Substitutions in a nanobody modelled against a Campylobacteraceae beta-lactamase

The target was a beta-lactamase from Campylobacteraceae, possibly a single domain of it, and the binder was a nanobody. Every structure and binding outcome described here was computed rather than measured.

Target sequence: MKKITKILVFSIPIFFLGCTAQNQGVKPSATTQSGKQDSQIVQKATTNLAQICDGLSIADCAYKGDKFYNQGDFRSAIYAYDTNCARQDVNSCLKMAKMFEKGEGVSVSKAAALDIYERACYSGNTPSCKDMQRLQK

Starting nanobody: QVQLQESGGGLVQAGGSLRLSCAASGTTSTIILTGWYRQAPGKEREFVATIEDDGSTDYADSVKGRFTISRDNAKNTVYLQMNSLKPEDTAVYYCAVAALLFGTKEYWGQGTQVTVSS

Residues are numbered sequentially along each chain, not by an antibody scheme. The starting nanobody laid CDR3 against the target's helices. Its Leu100 rested on target Ile78, Tyr79, Asp82 and Phe100, while the backbone of Leu101, Phe102 and Gly103 hydrogen-bonded to target Asp82. In CDR2, Glu52 and Asp53 formed salt bridges with target Arg75. CDR1 reached target Tyr79 and Ser109, and the framework, helped by CDR loop residues, met the target stretch from Ser39 to Ala45. This design was the first running best, and each mutant was built on the running best of the time.

1. Carrying p.Gly103Lys in CDR3, the binder was predicted to attach less firmly. Lysine kept glycine's backbone hydrogen bond to target Asp82 but formed no salt bridge. The pose shifted, with binder Leu100 gaining target Met96 and binder Leu101 losing target Asp115. Glycine may allow a backbone shape that a residue with a side chain adopts less easily, and it was retained.

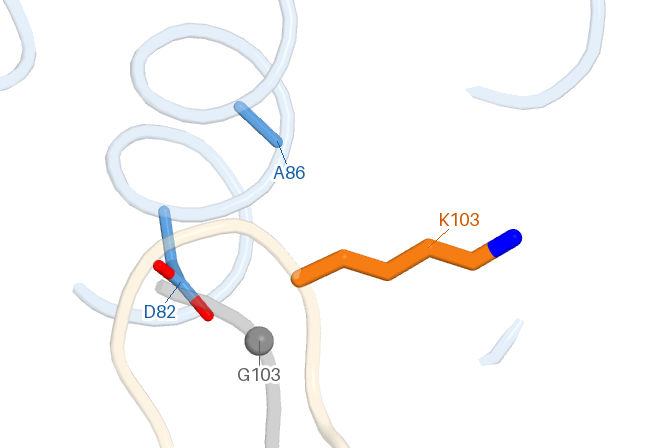
p.Gly103Lys beside target Asp82 and Ala86, with the old side chain gray, the new one orange and target residues blue. The close-ups each come from a single predicted structure, whose polar contacts are dashed; some don't hold up in repeat predictions, and the text doesn't count them.

2. Relative to the running best, p.Thr104Met in CDR3 barely altered the predicted association. Threonine had touched target Val42, whereas the longer methionine reached Thr46, Ala50 and Tyr79, and its backbone bonded to Asp82. However, binder Leu33 and Ala96 lost target Ile41, and binder Glu106 lost its hydrogen bond to target Ser39. Gains and losses may have cancelled, and threonine stayed.

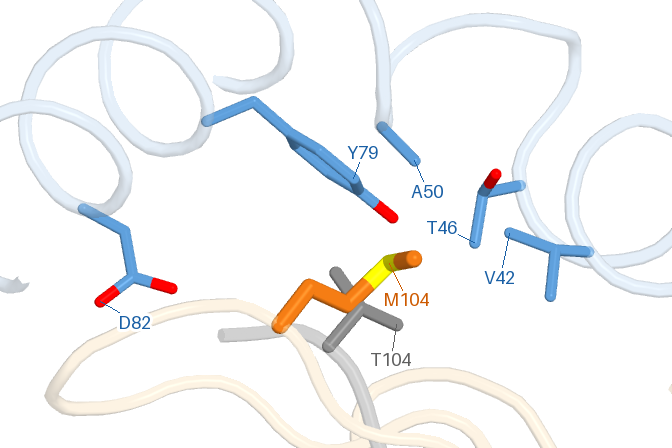
p.Thr104Met with target Val42, Thr46, Ala50, Tyr79 and Asp82.

3. The substitution p.Glu106Gln, late in CDR3, left predicted affinity about where it was. Glutamate had contacted target Ser39, Ile41 and Val42. The neutral glutamine instead bonded to the backbone of target Leu8 and Val9, and binder Ser29 and Leu33 lost contacts as the pose moved. Such an easy exchange of partners suggested a loosely defined part of the interface. The mutant was set aside.

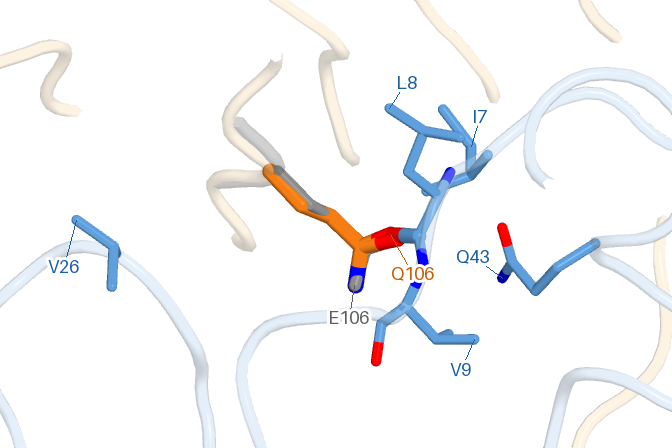
p.Glu106Gln with target Ile7, Leu8 and Val9, the old binder laid onto the new pose.

4. With p.Phe102Tyr in CDR3, the binder was predicted to outperform the running best. Tyrosine preserved phenylalanine's packing on target Cys85 and Arg119 and its backbone bond to Asp82, and added hydrogen bonds to Asp115 and Arg119. The extra hydroxyl probably suited these charged neighbours, outweighing a lost salt bridge between binder Asp58 and target Lys44. This mutant became the running best.

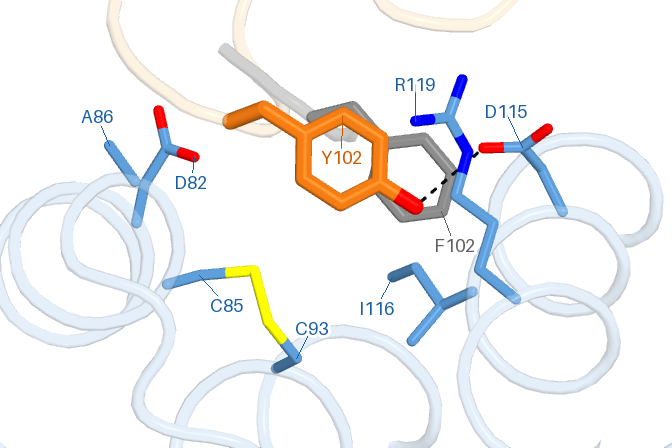
p.Phe102Tyr with target Asp82, Cys85, Asp115 and Arg119.

5. Carrying p.Leu100Lys in CDR3, the binder was expected to attach far less firmly. Leucine had lain against target Ile78, Tyr79 and Asp82. Lysine lost Ile78 and made no salt bridge with Asp82, while binder Leu101 lost its backbone bond to that aspartate. Pushing a charge into a largely hydrophobic patch was the likely cost, which contacts gained by binder Thr30 and Asp58 did not repay. Leucine was kept.

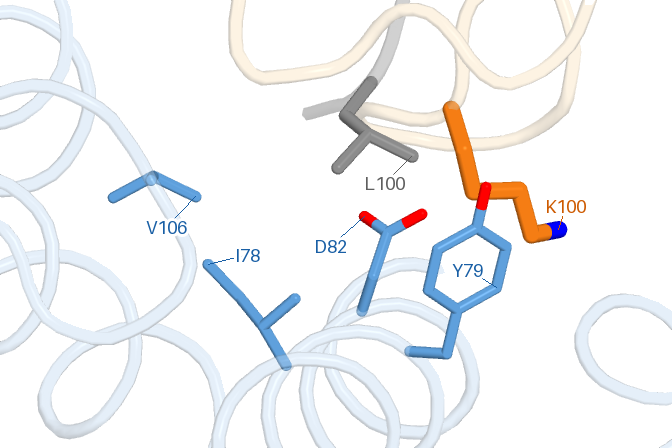
p.Leu100Lys with target Ile78, Tyr79, Asp82 and Val106.

6. Relative to the running best, p.Glu106Asn made little difference to the computed association. Glutamate had by now been resting only on target Ser39. The shorter asparagine merely grazed target Val9 and Ser11, and binder framework Arg45 picked up target Ile12. As with glutamine, the charge seemed dispensable, but its removal brought no benefit and glutamate remained.

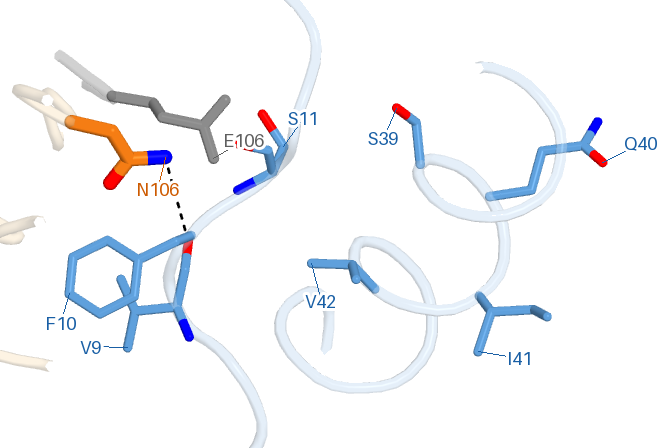
p.Glu106Asn with target Val9, Ser11 and Ser39.

7. The substitution p.Leu101Phe in CDR3 weakened predicted affinity. Leucine had packed against target Ile116 and bonded to Asp82 through its backbone. Phenylalanine gave up both and leaned on target Asp115, although binder Ile32 gained a backbone bond to target Arg75. The rigid ring may have fitted this site less well than a branched aliphatic chain, and it was not adopted.

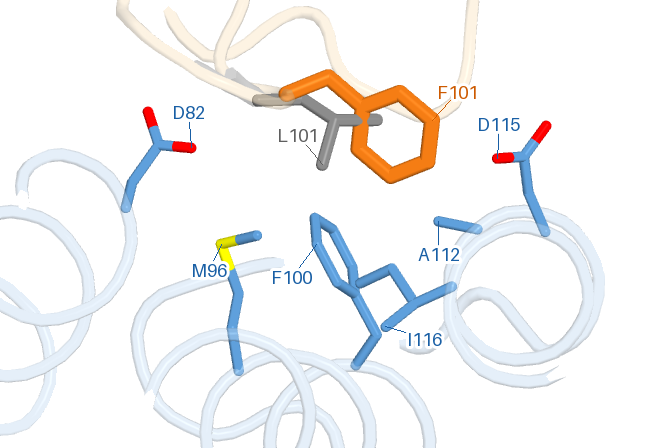
p.Leu101Phe with target Asp82, Asp115 and Ile116.

8. With p.Ala98Glu in CDR3, the binder outperformed the running best in the prediction. Alanine had made no lasting contact. Glutamate extended to target Ile41 and Tyr79 and hydrogen-bonded to the latter, while binder Tyr102 gained packing on target Ile116. A carboxylate is a good acceptor for a tyrosine hydroxyl, so the substitution plausibly put an idle position to work. It joined Tyr102 in the running best.

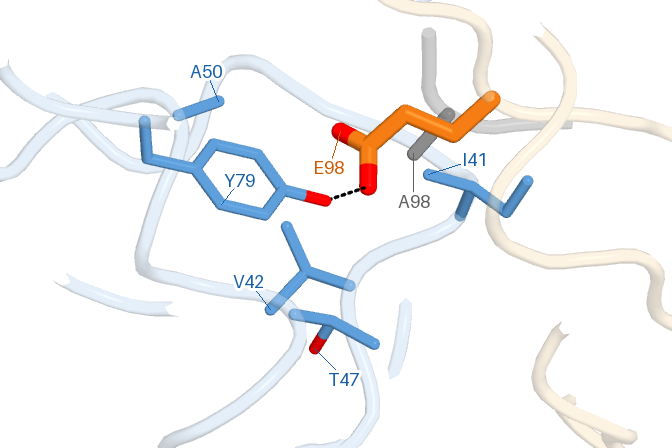
p.Ala98Glu with target Ile41, Ala50 and Tyr79.

9. Carrying p.Leu101Phe, now alongside Glu98, the binder was predicted to attach less firmly. This time phenylalanine retained leucine's backbone bond to target Asp82 and its packing on Ala112 and Ile116. It also added Asp115, and binder Tyr102 reached target Cys93. These contacts did not explain the decline, but both attempts pointed to a preference for leucine, which stayed.

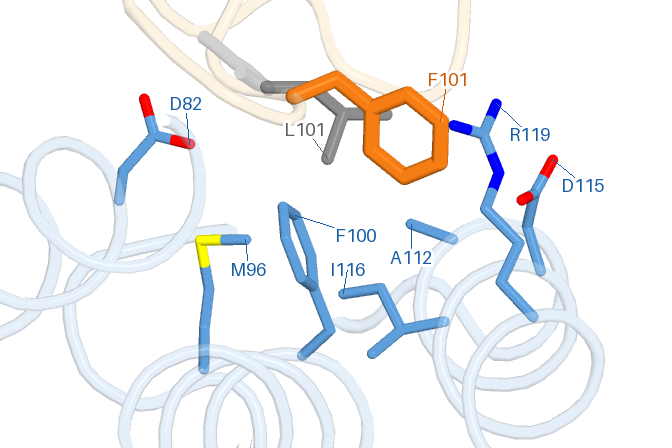
p.Leu101Phe with target Asp82, Ala112, Asp115 and Ile116.

10. Relative to the running best, p.Thr104Tyr left the modelled association essentially unchanged. Threonine now sat on target Ala50 and Tyr79. Tyrosine covered the same pair and added a backbone bond to Asp82, but binder Glu98 lost its packing on target Tyr79. As with methionine, the position appeared to tolerate bulk without rewarding it, and threonine was retained.

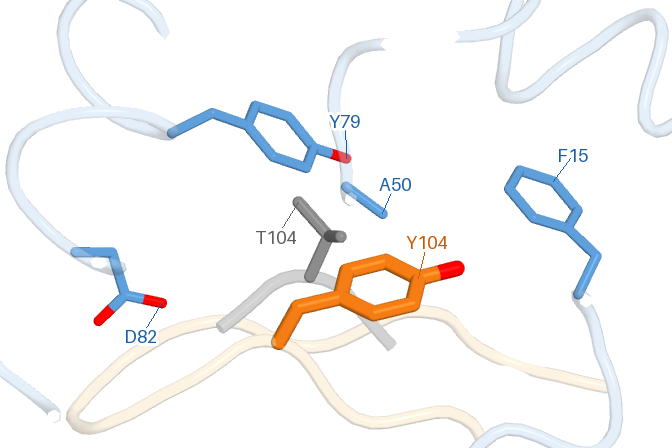
p.Thr104Tyr with target Ala50, Tyr79 and Asp82.

11. The substitution p.Tyr102Glu lowered predicted affinity. Tyrosine had packed on target Cys85, Asp115, Ile116 and Arg119, with hydrogen bonds to Asp82, Asp115 and Arg119. Glutamate replaced all this with a salt bridge to Arg119, and binder Glu98 and Leu101 lost packing too. Charge pairing apparently could not stand in for the ring's broad surface, so tyrosine stayed.

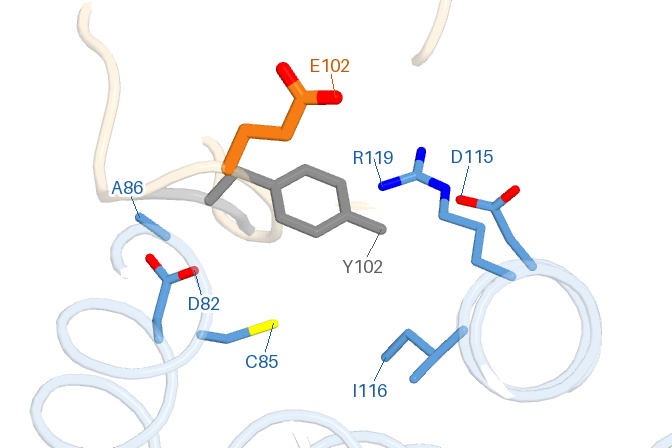
p.Tyr102Glu with target Cys85, Asp115, Ile116 and Arg119.

12. With p.Val97Thr in CDR3, the binder was predicted to roughly match the running best. Valine had only brushed target Ile41, and the similarly shaped but more polar threonine found no consistent partner. There was probably little to gain or lose so far from close contact. Valine was kept.

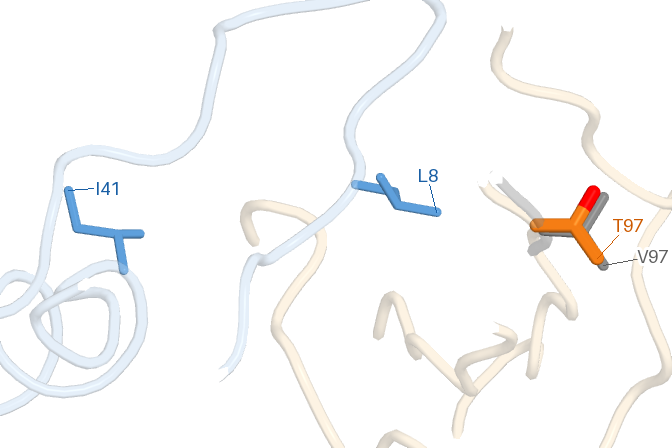
p.Val97Thr with target Leu8 and Ile41.

13. Carrying p.Thr104Pro, the binder was predicted to attach more firmly. Proline packed on target Ala50 and Tyr79 just as threonine had, and binder Thr30 in CDR1 gained target Phe100 as the pose adjusted. The local contacts did not account for the gain. Since methionine and tyrosine had not helped, proline may have acted by restraining the loop in a favourable shape. This mutant became the running best.

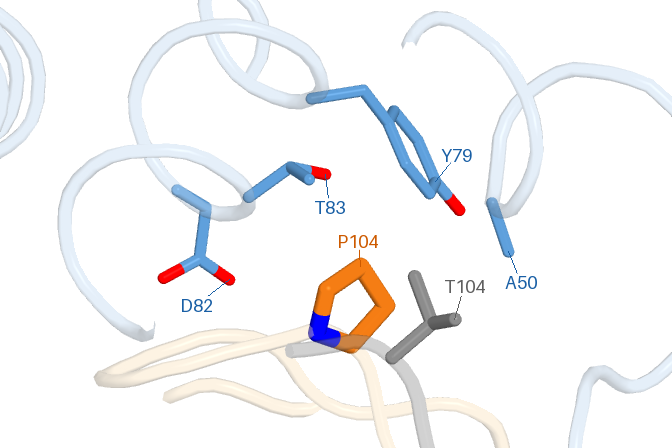
p.Thr104Pro with target Ala50, Tyr79, Asp82 and Thr83.

14. Relative to the running best, p.Tyr102Pro weakened the predicted association. Proline touched only target Ala86, giving up tyrosine's packing and hydrogen bonds around Cys85, Asp115, Ile116 and Arg119. Having no amide hydrogen, it also could not donate a backbone bond to Asp82. Contacts gained by binder Asp53 and Leu101 came with losses at Ser29 and Leu101 itself. As with glutamate, removing the ring seemed costly, and tyrosine remained.

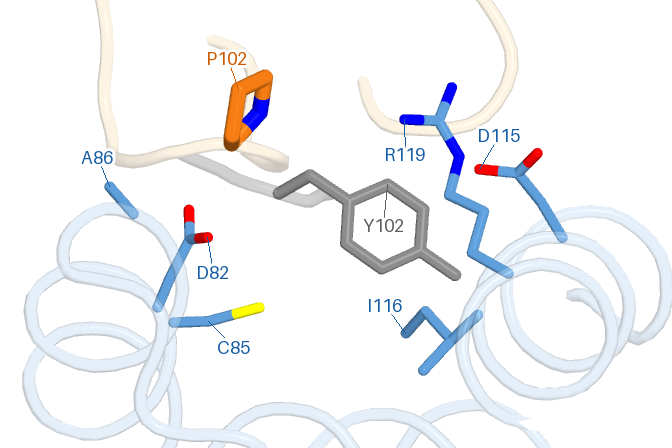
p.Tyr102Pro with target Asp82, Cys85, Ala86, Asp115 and Arg119.

15. The substitution p.Ile32Glu in CDR1 reduced predicted affinity. Isoleucine had rested on target Tyr79 and Val106. Glutamate kept Val106 and formed a salt bridge with Arg75, but it lost Tyr79, and binder Asp53 lost its own bridge to Arg75. The new carboxylate seemingly displaced an existing partner at the price of hydrophobic packing. Isoleucine was retained.

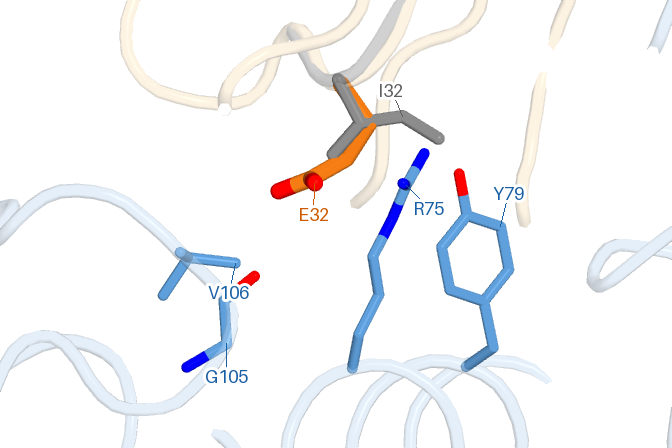
p.Ile32Glu with target Arg75, Tyr79 and Val106, the old binder laid onto the new pose.

The best design overall was mutant 13, carrying p.Ala98Glu/p.Phe102Tyr/p.Thr104Pro. It was predicted to bind far better than the starting nanobody, with a confidently modelled interface.

Final nanobody: QVQLQESGGGLVQAGGSLRLSCAASGTTSTIILTGWYRQAPGKEREFVATIEDDGSTDYADSVKGRFTISRDNAKNTVYLQMNSLKPEDTAVYYCAVEALLYGPKEYWGQGTQVTVSS

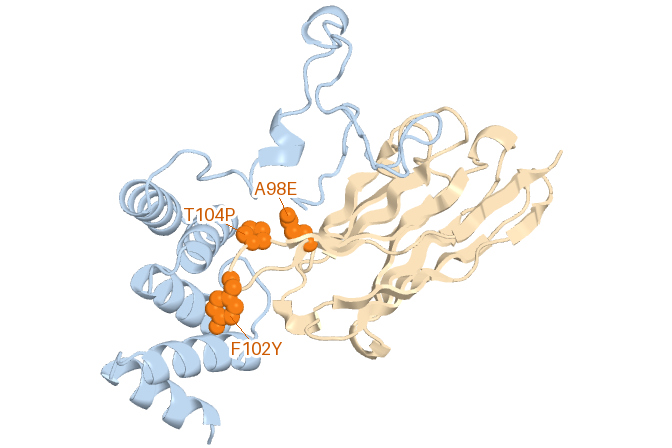
The whole final complex, with the target pale blue, the binder pale orange and side chains that differ from the start as orange spheres.

The predictions favoured a binder anchored by CDR3 on the target's helices, with the backbone of positions 101 to 103 bonding to target Asp82. They favoured leucine at 100 against target Ile78 and Tyr79, leucine at 101 against Ala112 and Ile116, and glycine at 103. Position 102 did best with tyrosine, which offered both packing and hydrogen bonds to target Asp115 and Arg119. Around target Tyr79, the preferred binder residues were the hydrogen-bonding Glu98, the rigid Pro104 and the hydrophobic Ile32. Binder Glu52 and Asp53 paired with target Arg75 in both the starting and final designs, though neither was varied.

The substitutions tried at 97 and 106 made little difference. The pose shifted with every mutant, and the framework's partners moved from around target Ile41 to target Ile4 and Lys6, so that edge offered a less dependable guide. Above all, the predictions argued against trading packing for charge at binder positions 32, 100 and 102, and also against phenylalanine at 101, proline at 102 and lysine at 103.